# Substitutions in a minibinder directed at PemK

The target was the growth inhibitor PemK from Actinomycetes, a member of a family of toxins from bacterial toxin-antitoxin systems.

Target sequence: MLARGDVYEVPHDRRARGHEQRGRRLGVVVQSEDLPLSTVILAPTSVSAPERTFRPSISIGDRPTRVLVEQLRAVDTGRLGARVGHLTAAEMATVEDALDMVLALDLRRH

The starting design was an 80-residue minibinder: SEELRKEAEKQEEEIAELLKEKGFKVELGNPIKASKGDEKFLIKVRVRDGEVKAILYIPDKPAQYLTIEEMKELIKKLKA

Modelled complex:
């Protein structure tokens, strides 16, 4: 099933426009594996988004990208595309640190 | 461990005091908030993998993962 830290292709919401060429859209699963939901919370990635202290870097297929933790999405699991990667434990820890910052959590106990 | 958590809290207090000595306004908490004029940054002290480490957040820059000693040395080099 879906695992936290998996990277999936995600749907485009602009299909009504027709002809636009867009790059691959990817998202990192940040939701707990223990939730029996029909949707999943993803943090999108971007190679072109401006650098921010809350946008950790990861590698997908040896290509660097940034995780946009401030732009979380809920996506129907039935609409996910292919799984294209999985974050290392170190990468996931940086995503967790960024989520802590963006969501004003207290994760001292980790 | 609880020992590491207590060490992290101690390090937060020490970092805050060093920043105050350098003229920063400091709000102790999680994260530590520091400001001086238009300089503004945040520091989190975290326990991870059996170590107490610092994360320095400067707007528009990647997060910097530092040892406690590195964080303190960086602060000591700031102009008062």
């Amino acid at each position: 099933m879906l695992a936290r830290g998996d990277v999936y292709e995600v749907p485009h919401d602009r299909r009504a426009r027709g002809h636009e060429q867009r790059g691959r859209r990817l998202g990192v699963v940040v939701q707990s594996e223990d939730l029996p939901l029909s949707t999943v919370i993803l943090a999108p990635t971007s190679v072109s988004a401006p650098e921010r202290t809350f946008r950790p870097s990861i590698s997908i297929g040896d290509r660097p990208t940034r995780v946009l933790v401030e732009q979380l999405r809920a996506v129907d699991t039935g609409r996910l595309g292919a799984r294209v990667g999985h974050l290392t434990a170190a990468e996931m820890a940086t995503v967790e640190d960024a989520l802590d910052m963006v969501l004003a959590l207290d994760l001292r106990r980790h | 461990s609880e020992e590491l958590r207590k060490e992290a809290e101690k390090q937060e207090e020490e970092i805050a005091e060093l920043l105050k000595e350098k003229g920063f306004k400091v709000e102790l908490g999680n994260p530590i908030k520091a400001s001086k004029g238009d300089e503004k940054f945040l520091i989190k002290v975290r326990v991870r993998d059996g170590e107490v480490k610092a994360i320095l957040y400067i707007p528009d820059k990647p997060a910097q993962y530092l040892t406690i000693e590195e964080m303190k040395e960086l602060i000591k080099k700031l102009k008062a």

The site on PemK comprised the helical residues A93, T94, D97, D100 and M101, together with the loop residues E51, R52, T53, A104, L105, D106 and R108. All structures and all judgements of binding came from computation, not measurement. Each mutant was made from the best design so far and compared with it.

## E to D at position 9

Changing E to D at position 9 left the ranking about the same. The substitution shortened an acidic side chain in the binder's first helix. Neither the starting design nor the mutant could be placed reliably on PemK, and the starting design was retained.

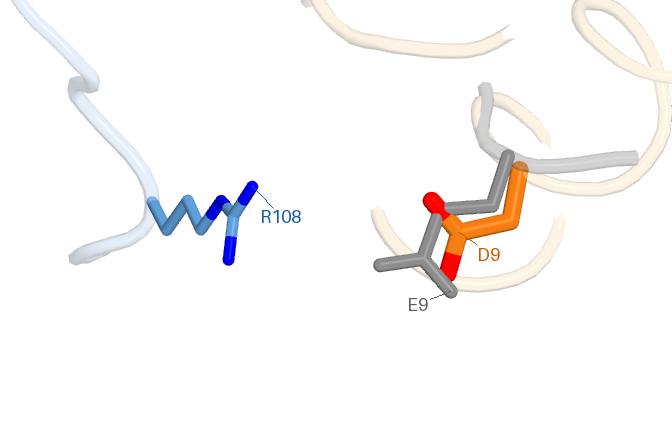
E to D at position 9 is shown with target R108, with the old side chain in gray, the new one in orange and the target residue in blue. The close-ups each come from a single predicted structure, whose polar contacts are dashed; the description keeps to bonds found in a majority of the models.

## Y to L at position 65

The mutant with Y to L at position 65 was a poorer predicted binder and was set aside. The binder's fifth strand lost an aromatic ring and a hydroxyl group, but neither design had a well-defined binding mode, so no contact could account for the loss.

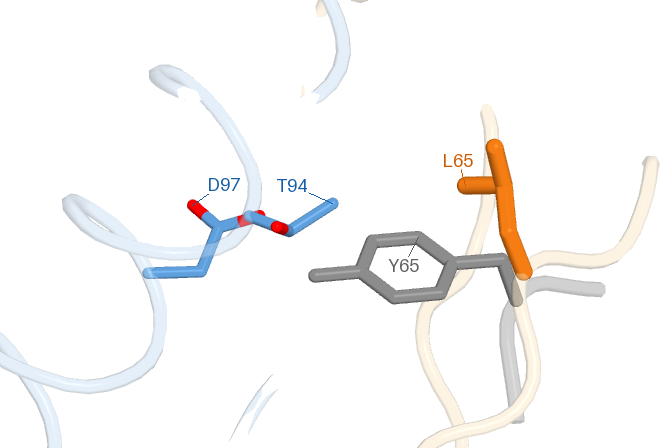
Y to L at position 65 is shown with target T94 and D97.

## R to K at position 48

Substituting R to K at position 48 made no appreciable difference to predicted binding. This position in the binder's third strand stayed positively charged, and the placement on PemK stayed uncertain. The arginine was kept.

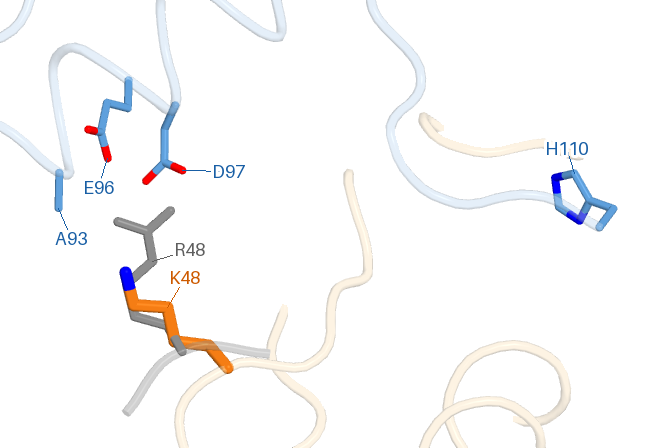
R to K at position 48 is shown with target A93, E96, D97 and H110.

## L to F at position 42

L to F at position 42 brought a predicted gain. Unlike its parent, the mutant adopted a well-defined position on PemK, with F42, in the binder's third strand, resting against target M101. An aromatic ring offers a broad surface to the flexible, sulfur-containing side chain of methionine, which may have helped to anchor the sheet. This mutant became the best design so far.

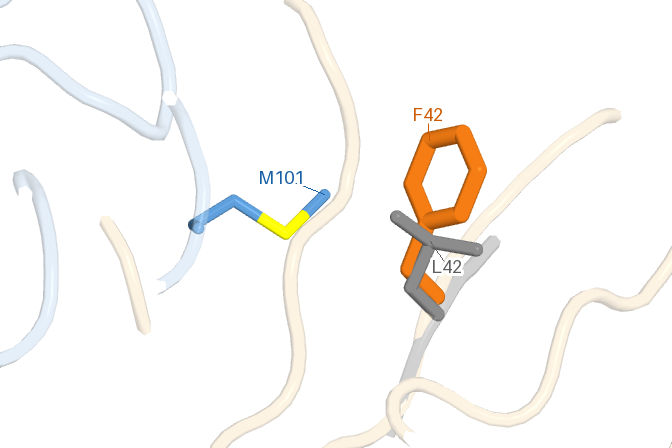
L to F at position 42 is shown with target M101.

## F to R at position 42 and Y to F at position 57

Combining F to R at position 42 with Y to F at position 57 gave a mutant that ranked lower. Binder F42 had lain against target M101, and Y57, in the binder's fourth strand, against target T53 and M101; the mutant had no dependable placement. A charged arginine seemed a poor partner for methionine, although its effect could not be separated from removal of the tyrosine hydroxyl. Neither substitution was kept.

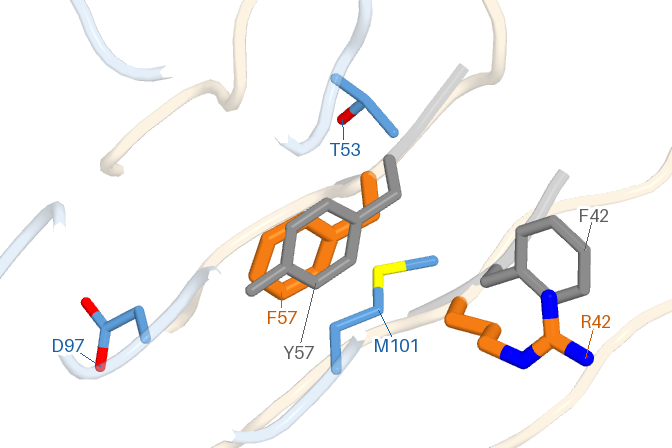
F to R at position 42 and Y to F at position 57 are shown with target T53, D97 and M101.

## I to R at position 55

With I to R at position 55, the design was expected to be a weaker binder. The isoleucine, in the binder's fourth strand, had packed against target D97. Although arginine could in principle pair with that aspartate, the modelled complex became uncertain. The long side chain may have fitted poorly where a compact, nonpolar one had sat, and isoleucine was retained.

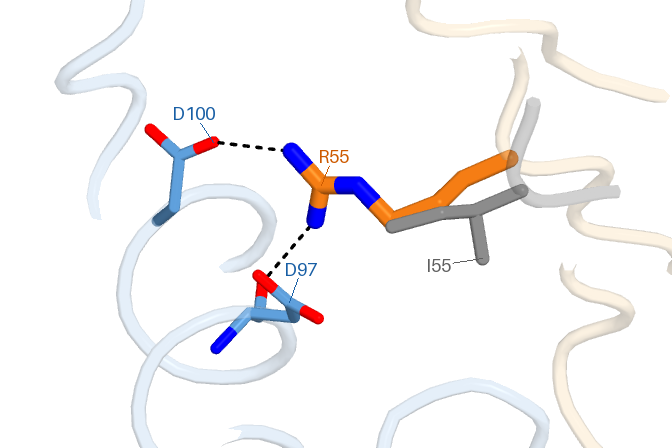
I to R at position 55 is shown with target D97 and D100.

## Y to T at position 57

Y to T at position 57 caused a large predicted loss and was discarded. The tyrosine had contacted both target T53 and M101, bridging the loop and helix of the site, whereas the mutant could not be positioned with confidence. Threonine suits a strand but was probably too short to span this gap.

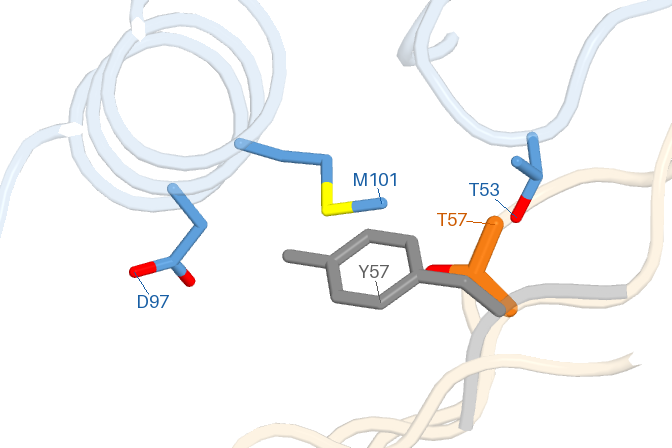
Y to T at position 57 is shown with target T53, D97 and M101, with the mutant superimposed on the earlier design's pose.

## R to K at position 5 and F to H at position 42

The mutant carrying R to K at position 5 and F to H at position 42 ranked lower and was not pursued. R5, in the binder's first helix, had only grazed target R108 and R109, while binder F42 had packed against target M101. No clear binding mode survived. A more polar ring beside the methionine was the likelier cause, but neither substitution was tested alone.

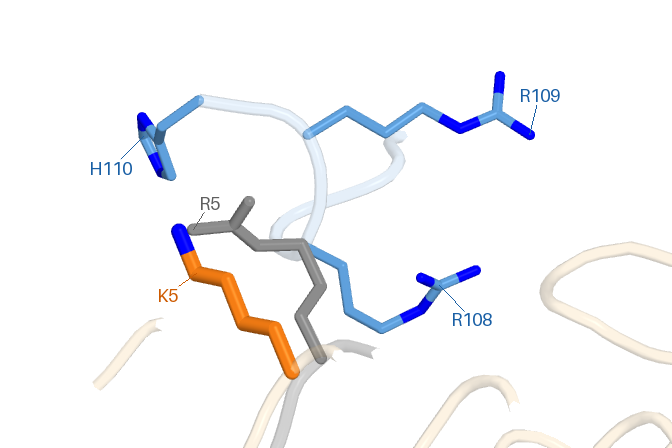
R to K at position 5 is shown with target R108, R109 and H110.

## K to A at position 61 and Y to N at position 65

Together, K to A at position 61 and Y to N at position 65 produced a far poorer predicted binder. The binder's loop residue K61 had hydrogen-bonded through its backbone to target T53. Binder Y65 had lain against target T94 and D97 and hydrogen-bonded to the latter. The mutant lacked a reliable placement and was dropped. Because alanine preserves the backbone groups, suspicion fell more on the loss of the tyrosine, though the pair left this unresolved.

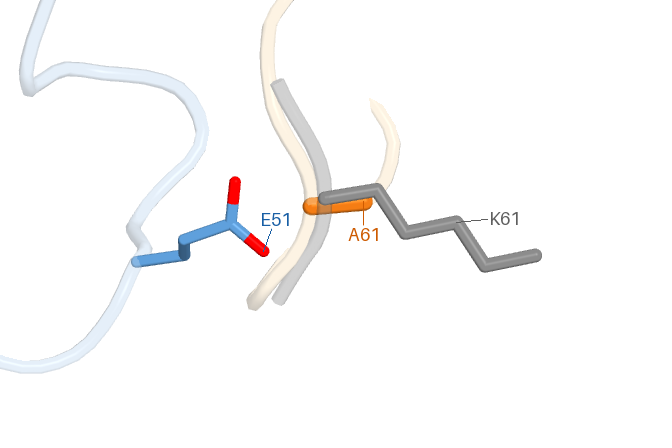
K to A at position 61 is shown with target E51.

## K to N at position 44 and Y to L at position 65

K to N at position 44 with Y to L at position 65 ranked far lower. K44, in the binder's third strand, had formed a salt bridge with target D100, which neutral asparagine cannot do. Leucine likewise could not reproduce the hydrogen bond from binder Y65 to target D97. The complex became ill-defined, plausibly because both aspartates lost a partner, and the substitutions were not carried forward.

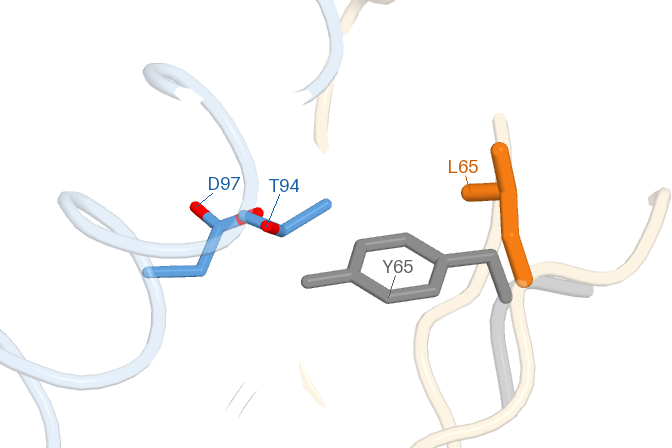
Y to L at position 65 is shown with target T94 and D97.

## Y to H at position 57 and P to L at position 59

Y to H at position 57 with P to L at position 59 ranked far higher. Histidine preserved the tyrosine's packing against target T53 and M101 and added a hydrogen bond to T53. In the adjoining binder loop, proline had only brushed target T53, whereas leucine formed a backbone-to-backbone hydrogen bond with it. Binder P31 lost its contact with target M101, and binder K61 lost a hydrogen bond to target T53.

A polar ring suited a position between threonine and methionine, and replacing proline may have let the loop settle differently. The gain could not be assigned to either substitution alone, and both entered the best design so far.

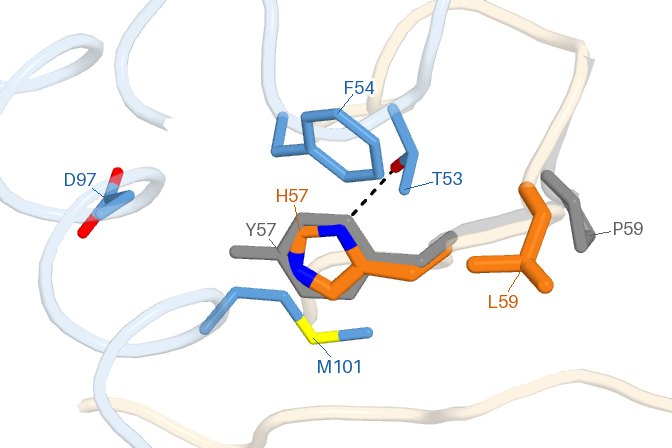
Y to H at position 57 and P to L at position 59 are shown with target T53, F54, D97 and M101.

## H to L at position 57

After H to L at position 57, the design was expected to be a much weaker binder. Leucine still packed against target T53 and M101, but the hydrogen bond to T53 disappeared, as did the contact between binder F42 and target M101. New contacts from binder R5 to the backbone of target H110 and from binder R46 to target D97 did not compensate. Nonpolar bulk alone thus appeared insufficient here, and histidine was kept.

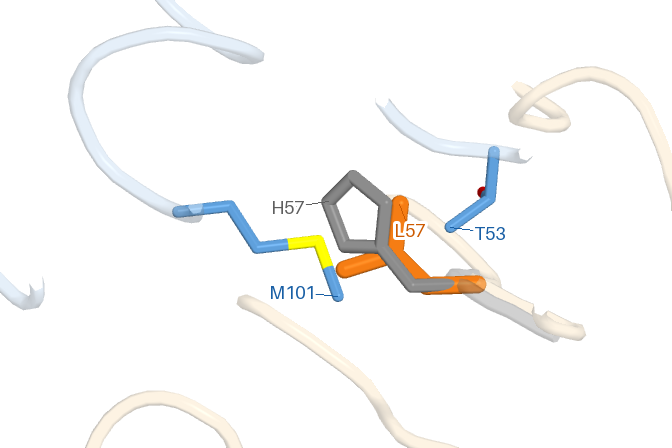
H to L at position 57 is shown with target T53 and M101.

## L to F at position 59

L to F at position 59 left predicted binding essentially unchanged. Phenylalanine maintained the backbone hydrogen bond with target T53 and added packing against target R52 and F54, but binder D60 lost its salt bridge with target R52. These changes may have offset each other. Leucine remained in the best design so far.

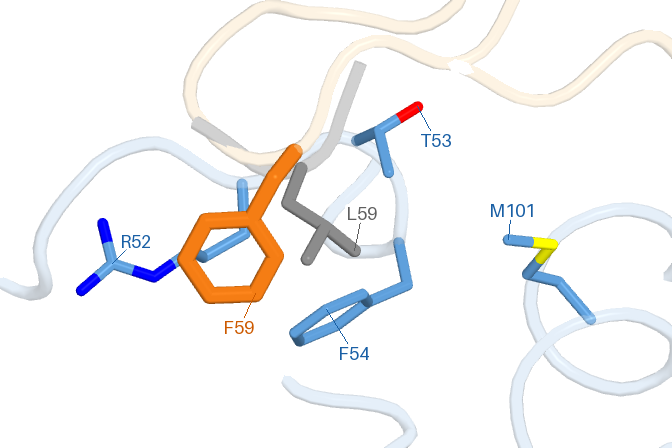
L to F at position 59 is shown with target R52, T53, F54 and M101.

## F to V at position 42 and L to Y at position 59

Pairing F to V at position 42 with L to Y at position 59 led to a predicted loss. Tyrosine kept the backbone bond to target T53, packed against target R52 and F54, and hydrogen-bonded to R52. Valine, however, made no persistent contact with PemK. Since an aromatic residue had been tolerated at binder position 59, the missing contact between position 42 and target M101 was the more plausible explanation. Neither substitution was adopted.

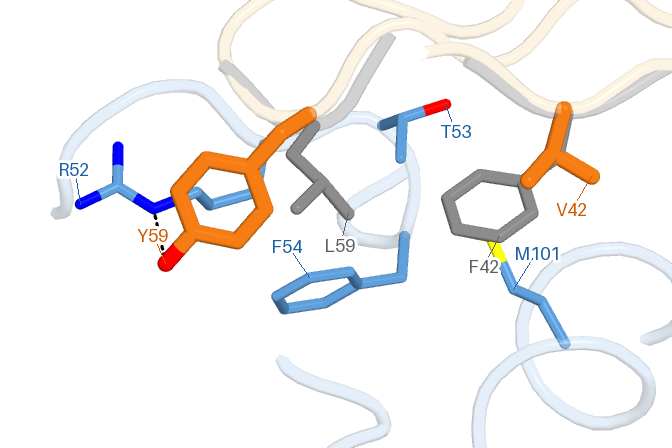
F to V at position 42 and L to Y at position 59 are shown with target R52, T53, F54 and M101.

## I to S at position 58

The mutant with I to S at position 58 was a poorer predicted binder and was discarded. Both residues made only marginal contact with target T53, so direct contacts did not explain the result. The salt bridge between binder D60 and target R52 was lost, however, suggesting that isoleucine helped to shape the binder's loop.

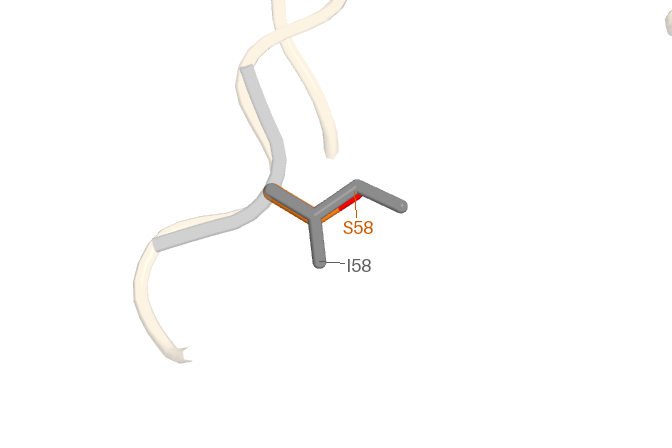
I to S at position 58 is shown, with no target residue near enough to be drawn.

## L to P at position 59 and D to T at position 60

Introducing L to P at position 59 and D to T at position 60 lowered the ranking. Proline retained the backbone hydrogen bond with target T53, so that bond did not require leucine. Threonine only skimmed target E51 and R52, where aspartate had formed a salt bridge with R52. The lost charge pairing may have contributed, as may a stiffer loop, and the best design so far was unchanged.

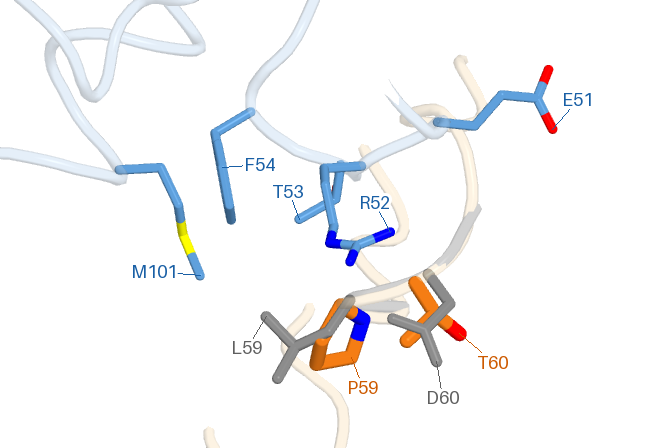
L to P at position 59 and D to T at position 60 are shown with target E51, R52, T53, F54 and M101.

## P to H at position 31 and R to K at position 46

The mutant with P to H at position 31 and R to K at position 46 was a better predicted binder. The proline, in a binder loop, had no lasting contact with PemK in the parent, whereas histidine packed against target M101. In the binder's third strand, lysine preserved the arginine's salt bridge with target D97.

Binder N30 also gave up its contact with target R108, packed against target A104 and hydrogen-bonded to the backbones of target D100 and D106. This pattern suggested a better-seated loop, although the effects of the substitutions were not separated. Both were carried forward.

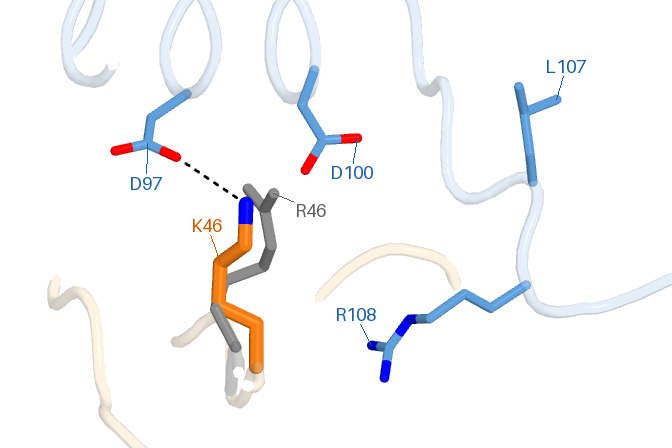
R to K at position 46 is shown with target D97, D100, L107 and R108.

## The resulting design and the preferences of PemK

That mutant was the best design overall: SEELRKEAEKQEEEIAELLKEKGFKVELGNHIKASKGDEKFFIKVKVRDGEVKAILHILDKPAQYLTIEEMKELIKKLKA

It ranked far higher than the starting design and had a well-defined predicted interface. It carried P to H at position 31, L to F at position 42, R to K at position 46, Y to H at position 57 and P to L at position 59.

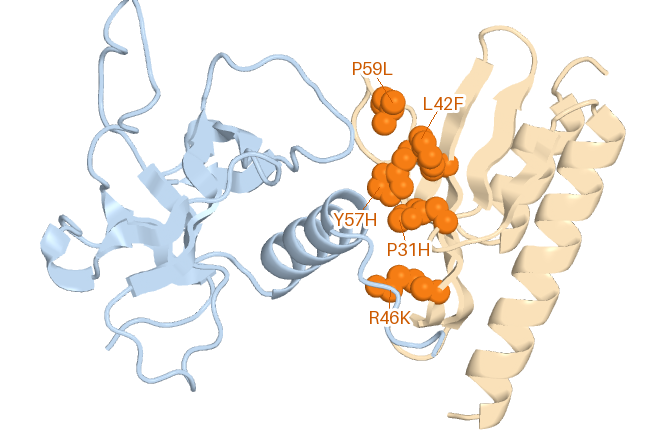
The whole final complex is shown with the target in pale blue, the binder in pale orange and the side chains that differ from the start as orange spheres.

The predictions favored a binder that gathered rings around target M101: phenylalanine at position 42 and histidines at positions 31 and 57, with H57 also hydrogen-bonding to target T53. The target's acidic residues were met by basic side chains, binder K44 pairing with target D100 and D106, and binder K46 and R48 with target D97. Around that same aspartate, the favored design had a nonpolar isoleucine at position 55 and, at position 65, a tyrosine able both to pack and to donate a hydrogen bond.

At the edges of the site, binder N30 bonded to the target backbone, the backbones of binder residues 59 and 61 engaged target T53, and an acidic residue at position 60 paired with target R52. The predictions disfavored threonine or leucine at binder position 57, arginine at 55, serine at 58 and leucine at 65. In combined substitutions they also went against small or polar residues at position 42 and loss of charge at 44 or 60, while a larger ring at position 59 offered no evident advantage.